Mutations of a minibinder against a Polarella glacialis B30.2/SPRY domain

A phenylalanine in a target loop marked the binding site, lying where two binder strands approached from different stretches of the chain. The target was a B30.2/SPRY domain-containing protein from Polarella glacialis, possibly a single domain of it, and the binder had 78 residues. All structures were computed, and each change in binding reflects a model's assessment of the predicted interface rather than a measurement.

Target: MEVGTYMWGFKIHTLKNNHWVFLGVIASQRPGDNSYNDPSSYGWACGGADSSGRCMAFQKGVNMPSHGGWSGFQEGDDVTMQLNVDSGVLRMKVARLPQTVFHFTGLDQATPWRVHVNLFSSEDKVELLSAGQF

Starting binder: RLERVAFELDDDGDINVYVVARDDGDDLRRFRYRIRRPPRDDDDDDRRRSVSVDLRALARNRLVVTAGDDDDEIEVEV

Computed backbone of the complex, before any changes:
Amino acid sequence: MEVGTYMWGFKIHTLKNNHWVFLGVIASQRPGDNSYNDPSSYGWACGGADSSGRCMAFQKGVNMPSHGGWSGFQEGDDVTMQLNVDSGVLRMKVARLPQTVFHFTGLDQATPWRVHVNLFSSEDKVELLSAGQF
Amino acid sequence: RLERVAFELDDDGDINVYVVARDDGDDLRRFRYRIRRPPRDDDDDDRRRSVSVDLRALARNRLVVTAGDDDDEIEVEV
């Protein structure tokens, strides 16, 4: 029985060099190393300064280049996410960008969702902050 | 009760999971788990690692973690 709204957060403690991190949700049990391309993946990613502002927003594993002005994560970001399982809407807010809430719709998988993190650079570190259900 | 959970990628491609939890006596407990990268061809330049946390369990103060395509999962109960 998967119902309701879940909220959780992240703190990006270390984001080295190429500044790759993916934060979001996934339903696949075994997504592999390139999990951001998994057909059940929804989330936000960055390629840092060395990647020339490559910011990515993946919907069903597909990068959406014009996602609401999404500009990428930075080291030190505080991130809040909300998943409404009933409506299939995933929302994300970064404290550094206080006027914008990013979102995806169409999250209609029957499989329970998992909080998902994909890291690239050695020493990158992400803290998962408390979760709650409404 | 979970207080802090963090994921860190190390030089070997392993995921370190750091957990701080508070027991019934209000004492902090600290745990460190290492999820090893499965053996792979060294010619592979893709060094990305992924980790997933069961959202429903997390909302109920349970930490159930799986990494990449690994069958291993860890559960921390407090």

Binder strand 1 paired through its backbone with target residues E123 to L128, and strand 4 with target V115 to L119. The phenylalanine, F120, lay between these segments. Binder helix 1 rested against target Y6 and W8. Each trial was compared with the working design, the best up to that point, and all mutations were in the binder.

Trial 1. R48Q changed a loop arginine that lay against target W20, Y36 and F120. Predicted binding was essentially unchanged, and the starting binder remained the working design. Glutamine kept Y36 and F120 but lost W20, while binder L55 lost target V115. Arginine's length and charge appeared dispensable here.

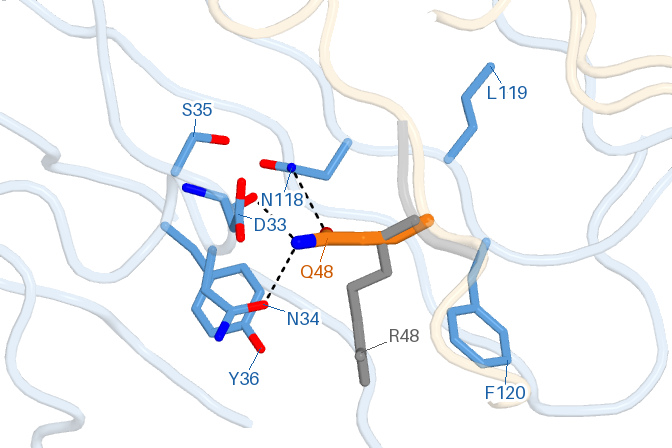
R48Q near target Y36 and F120, with the old side chain in gray, the new one in orange and target residues in blue. These views use one predicted model apiece and draw its polar contacts as dashes; only those that persist from model to model count as bonds in the text.

Trial 2. F7L replaced a strand 1 residue that paired with target V126 and rested its ring on L128. The result was neither a predicted gain nor a loss. Leucine gave up L128 but kept the backbone hydrogen bonding, which may have mattered more than the ring.

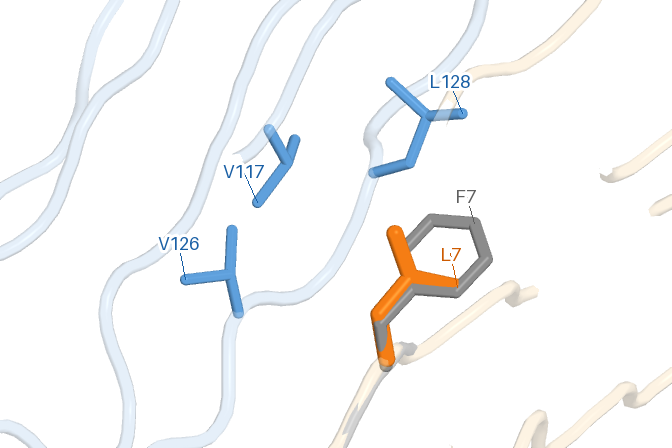
F7L with target V117, V126 and L128.

Trial 3. R37D reversed the charge of a loop residue with no persistent target contact. It was computed to be neutral. Aspartate also stayed clear of the target, which probably explained the indifference.

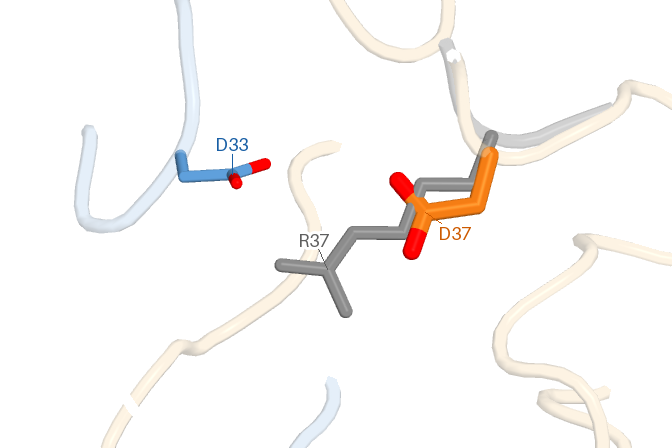
R37D and target D33.

Trial 4. S50Q lengthened a strand 4 serine that only grazed target P31, G32, S35 and H116 to N118. The predicted stability of the complex held steady. Glutamine lay against P31 and G32 and hydrogen-bonded to the P31 backbone, without evident benefit.

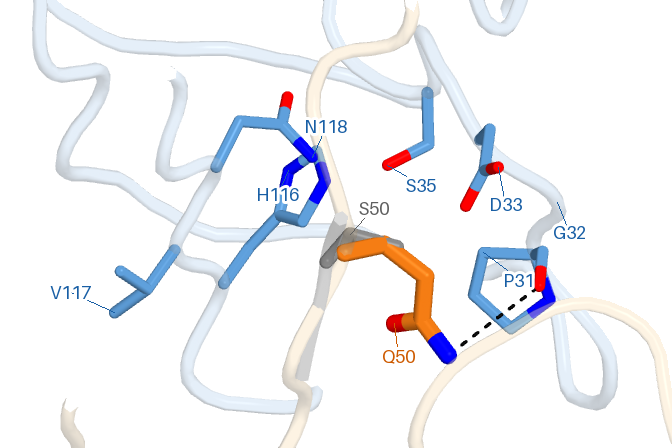
S50Q among target P31, G32, S35 and N118.

Trial 5. V51I enlarged a strand 4 residue whose backbone paired with target V117. No clear change in binding was predicted. Isoleucine kept the pairing and added nonpolar contact with V117 and L119, but binder L55 lost its backbone bond to target W113, perhaps offsetting this.

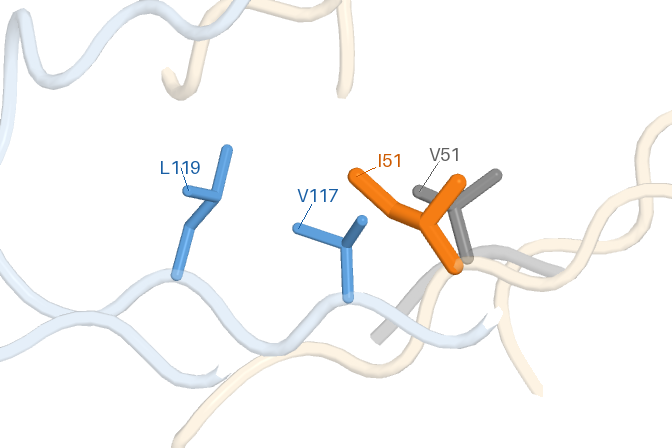
V51I beside target V117 and L119.

Trial 6. R47K exchanged one basic residue for another at a loop position that brushed target L119 and F120. The exchange was computed to make little difference. Lysine only skimmed F120, so a marginal contact stayed marginal.

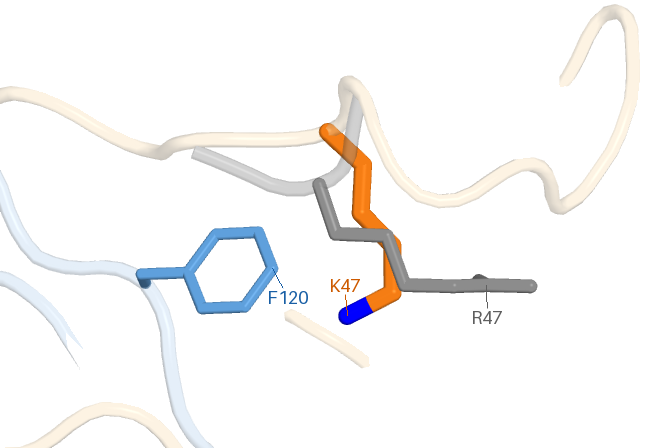
R47K near target F120.

Trial 7. V5H, E8T and R56M were made together. V5 had paired with and leaned on target L128, E8 had touched K125, and R56 had grazed M1, E2 and Y6. Predicted binding stayed level. Histidine kept the pairing and traded nonpolar contact for a hydrogen bond to the L128 backbone, threonine retained K125, and methionine reached target E2. Target K125 also exchanged binder Y18 for A6 as a neighbor. The intact strand pairing may explain the tolerance.

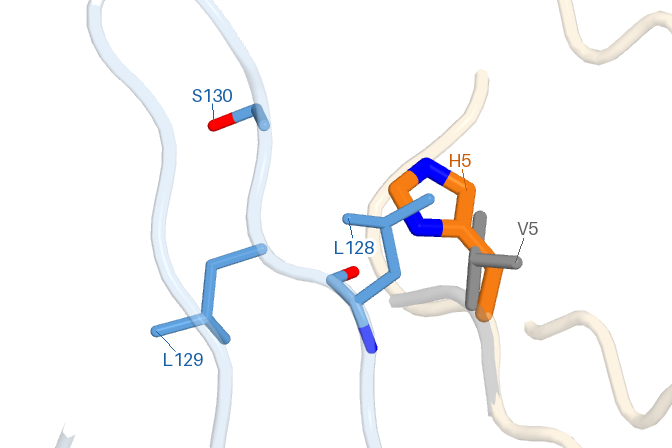
V5H with target L128, L129 and S130.

Trial 8. R56I altered the same helix position alone, where arginine had been in faint contact with target M1, E2 and Y6. The mutation was computed to be neither favorable nor unfavorable. Isoleucine settled against E2, and binder L55 lost target V115. As with methionine, a nonpolar side chain here seemed to add little.

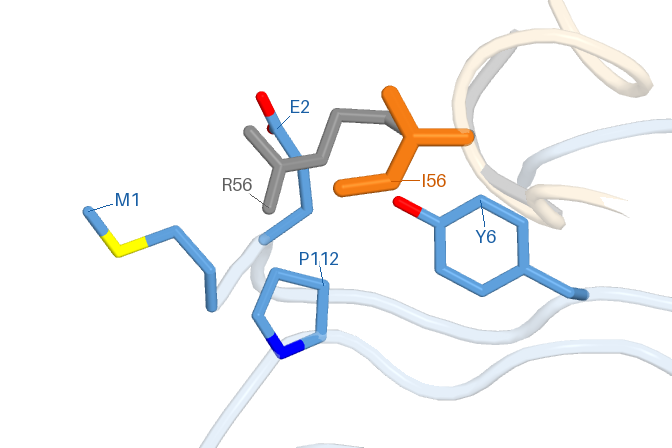
R56I near target M1, E2 and Y6.

Trial 9. L55M changed the helix residue that nestled among target Y6, W8, W113 and V115 and formed a backbone bond with W113. The variant was predicted to bind about as well as the working design. Methionine kept these contacts and extended to L83 and R114. This largely nonpolar pocket apparently accepted either long, hydrophobic side chain.

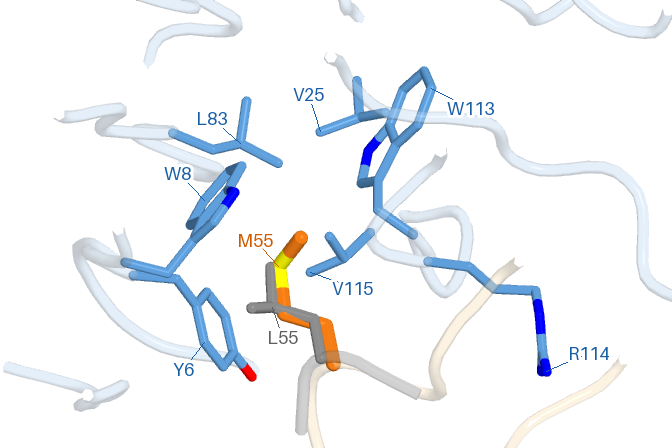
L55M among target Y6, W8, L83, W113 and V115.

Trial 10. D11P replaced a loop aspartate that hydrogen-bonded to target S122 through both backbone and side chain, close to the like charge of E123. No net effect was predicted. Proline, which has no backbone NH or polar side chain, lost the bonds and only brushed S122. Relief of charge repulsion may have compensated.

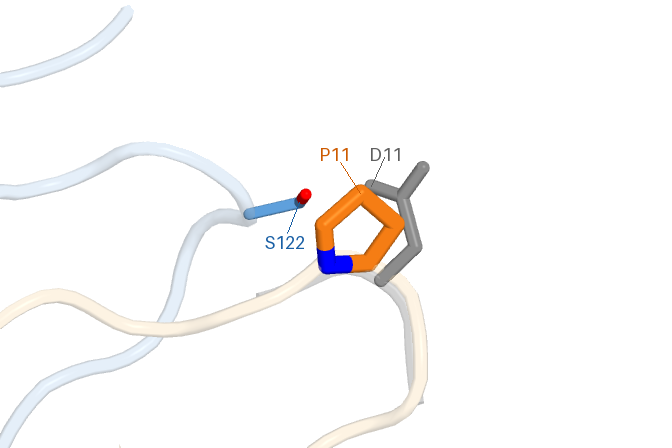
D11P beside target S122.

Trial 11. G68Q added a side chain to a loop that skirted target R30, P31 and G32. Computed binding scarcely moved. Glutamine made only glancing contact with P31 and D33, probably too little to matter.

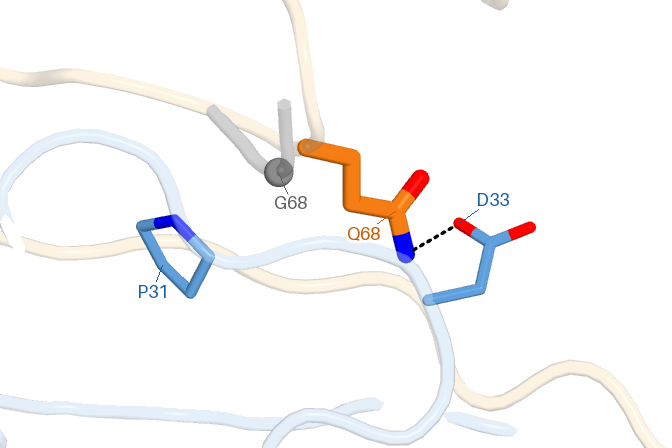
G68Q near target P31 and D33.

Trial 12. R49I, L55T and D69L were combined. R49 had paired with target L119, L55 had occupied the pocket by Y6 and W8, and D69 had grazed R30 and G32. The set was predicted to destabilize the complex and was discarded. Isoleucine kept the pairing and added a backbone hydrogen bond to N118, while leucine brushed P31. Threonine touched only target M1 and V115, losing the aromatic residues and the W113 bond. Binder F7 and L58 also lost target L128, and A59 lost Y6. Since methionine had been tolerated at 55, a short polar residue underfilling the pocket was a plausible cause, although it was not tested alone.

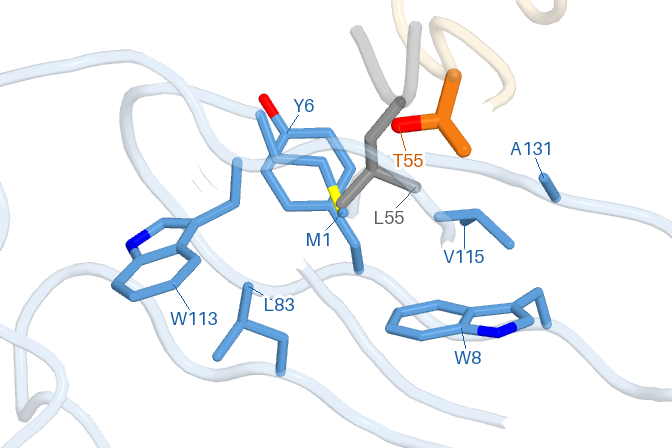
L55T with target M1, Y6, W8, W113 and V115.

Trial 13. R4H, E8L and V53Q changed, respectively, a salt bridge to target E127, a contact with K125, and a residue that paired with V115 and touched L128. Together they left predicted binding much as it was. Histidine hydrogen-bonded to E127, while leucine and glutamine kept their predecessors' contacts. In the helix, binder R56 gained target Y6, L58 traded A131 for W8 and S130, and L55 lost V115. Binder Y18 lost target K125. Preserved strand pairing probably helped absorb these shifts.

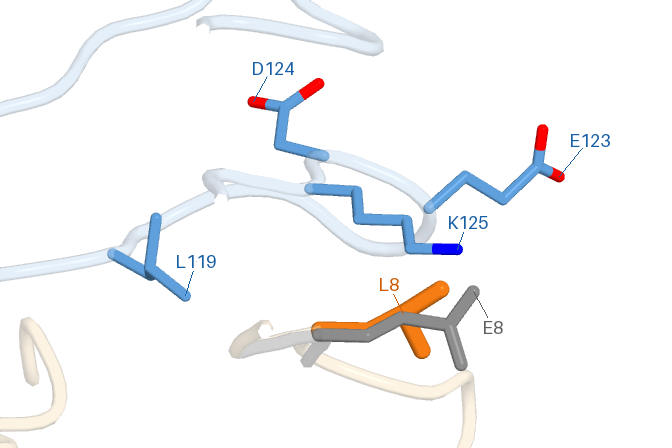
E8L near target E123, D124 and K125.

Trial 14. R48Y, G68E and D69Q were introduced together. R48 had lain against target W20, Y36 and F120, and the other two had skirted the loop from R30 to G32. The combination was computed to be neutral. Tyrosine kept the aromatic neighbors and added N118, glutamate came near the like charge of target D33, and glutamine remained peripheral. Position 48 seemed permissive, though opposing effects could have cancelled.

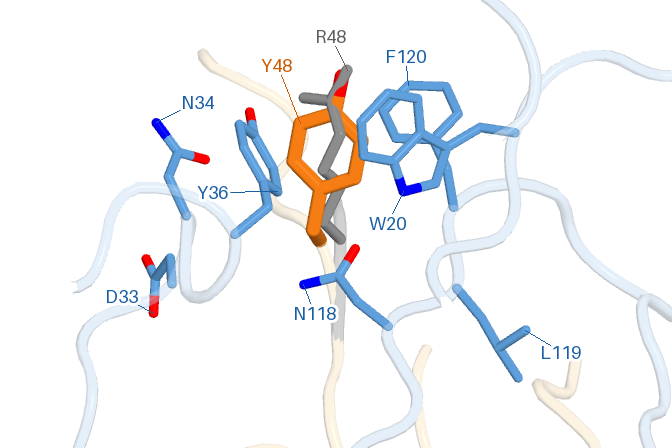
R48Y among target W20, Y36, N118 and F120.

Trial 15. A6L, S52F and D70S were made together. A6 had touched target E127, S52 had touched R114, and D70 had no lasting contact. The outcome was a predicted gain, and all three mutations entered the working design. Leucine spanned target K125 and E127, and serine 70 brushed R30. Phenylalanine lay against target I26, P31, S35, R114 and H116. Nearby, the unchanged binder S50 formed hydrogen bonds with the target loop from D33 to S35, although binder Y18 lost target K125 and L55 lost V115. The ring may have filled a hollow between target strand and loop, settling the loop against the binder, but no variant separated the three mutations.

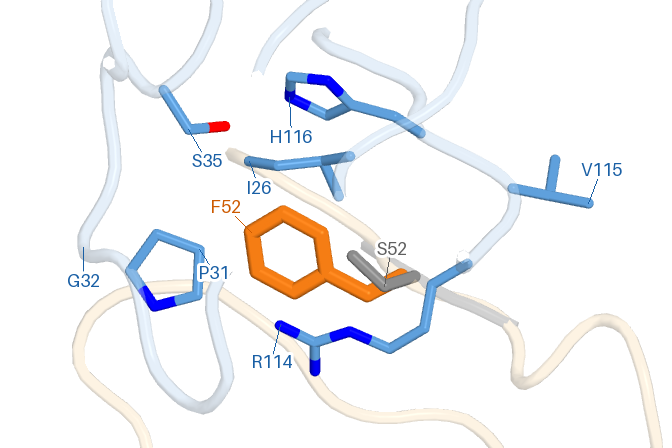
S52F among target I26, P31, S35, R114 and H116.

Trial 16. L9M, I15L and S50Y were tested on the new working design. L9 had paired with target E123 and D124 and lain against L119 to S121, while I15 had grazed L119. S50 now hydrogen-bonded to target G32 through S35 and to N118. The trio was computed to be unfavorable and was not kept. Methionine preserved its contacts and added S122, and leucine 15 remained marginal. Tyrosine touched P31, S35 and N118 but made none of serine's hydrogen bonds. Binder D11 also lost its bonds to target S122, and R47 lost D33. Loss of the serine network was a likely contributor, since the harmless S50Q had been tried before that network formed.

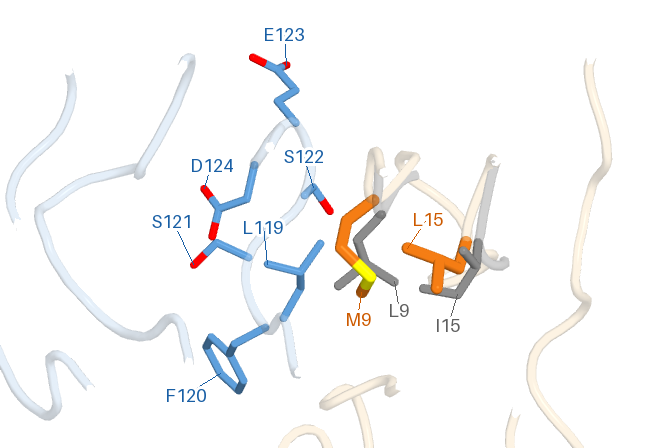
L9M and I15L near target L119 to D124.

Trial 17. R1E, E8Q and V53I were combined. R1 had no stable target contact, E8 had touched K125, and V53 had paired with V115 and contacted both V115 and L128. The complex was predicted to be about equally stable, so the working design stood. Glutamate remained free, glutamine touched target E123 and K125, and isoleucine reproduced valine's contacts, consistent with conservative changes at the interface.

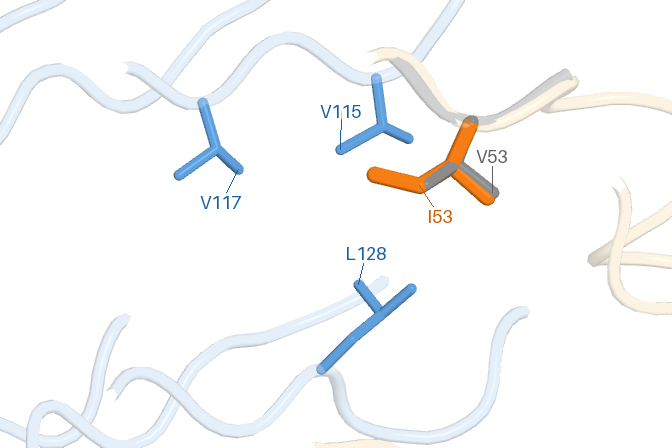
V53I with target V115, V117 and L128.

Trial 18. Y18R replaced a strand 2 tyrosine that had touched target K125 at the start but no longer held any steady contact. It was predicted to stabilize the complex and was carried forward. Arginine made no persistent target contact either, so the contacts did not explain the result. An indirect effect on the binder's own sheet or charge was possible.

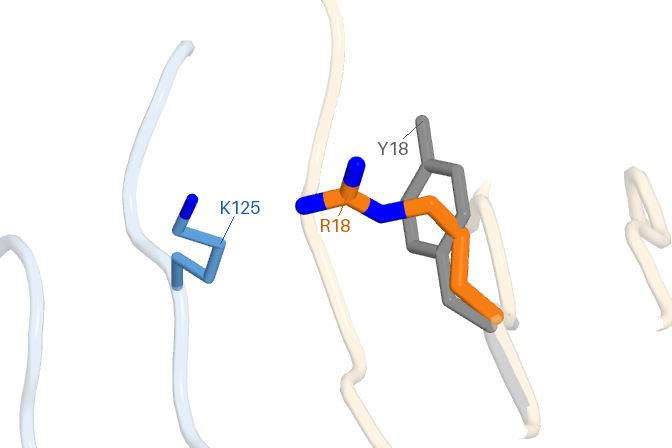
Y18R and target K125.

Trial 19. L6V, R49E and S50E were made together. L6 had spanned target K125 and E127, R49 had paired with L119 and now formed a salt bridge with D33, and S50 had held its hydrogen-bond network. A predicted loss followed, and the working design was retained. Valine kept both contacts. E49 kept the pairing but lost the salt bridge, and E50 retained hydrogen bonds only to the N34 and S35 backbone. Binder R47 lost its salt bridge to target D33, and R48 its backbone bonds to N34. New contacts of binder L55 with target W113 and binder D71 with target R30 evidently did not compensate. Added negative charge near D33 probably loosened the hold on this loop, though the mutations were not separated.

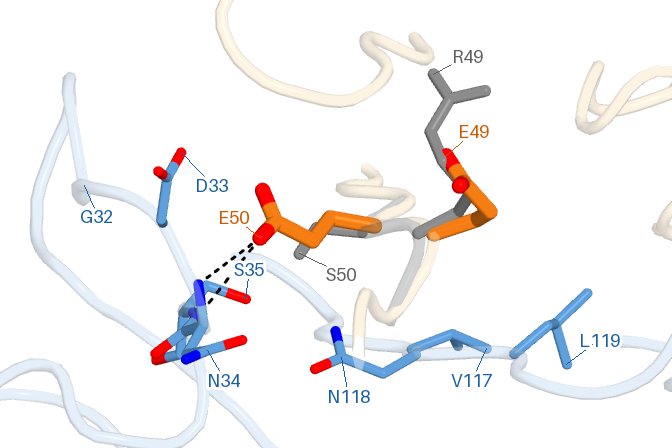
S50E and R49E beside target G32 to S35, N118 and L119.

The best design overall came from trial 18 and carried A6L, Y18R, S52F and D70S. It showed a large predicted gain over the starting binder, and its interface was modelled with confidence.

Final binder: RLERVLFELDDDGDINVRVVARDDGDDLRRFRYRIRRPPRDDDDDDRRRSVFVDLRALARNRLVVTAGDSDDEIEVEV

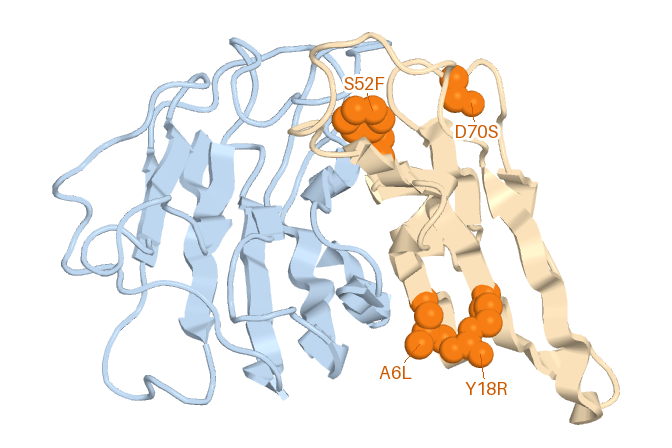
The final complex, with the target in pale blue, the binder in pale orange and side chains that differ from the start as orange spheres.

The predictions favored a binder that paired with both target strands, through positions 5, 7 and 9 along E123 to L128 and positions 49, 51 and 53 along V115 to L119. Several of these positions accepted other side chains while the pairing held. A long hydrophobic residue, leucine or methionine, suited position 55 against target Y6 and W8.

Against the target loop from P31 to Y36, the favored arrangement was phenylalanine at binder position 52, a small hydrogen-bonding serine at 50, and arginines at 47 and 49 facing target D33. Leucine at 6 and serine at 70 arrived with the phenylalanine, so their shares of the predicted gain remained unknown. Arginine at 18 was favored on its own, without a direct contact.

The changes to avoid, each inferred from combined mutations, were a short polar residue at 55, a bulky or acidic residue at 50 once its network had formed, and an acidic residue at 49. Additional contacts alone, as at positions 51, 55 and 56, did not improve predicted binding.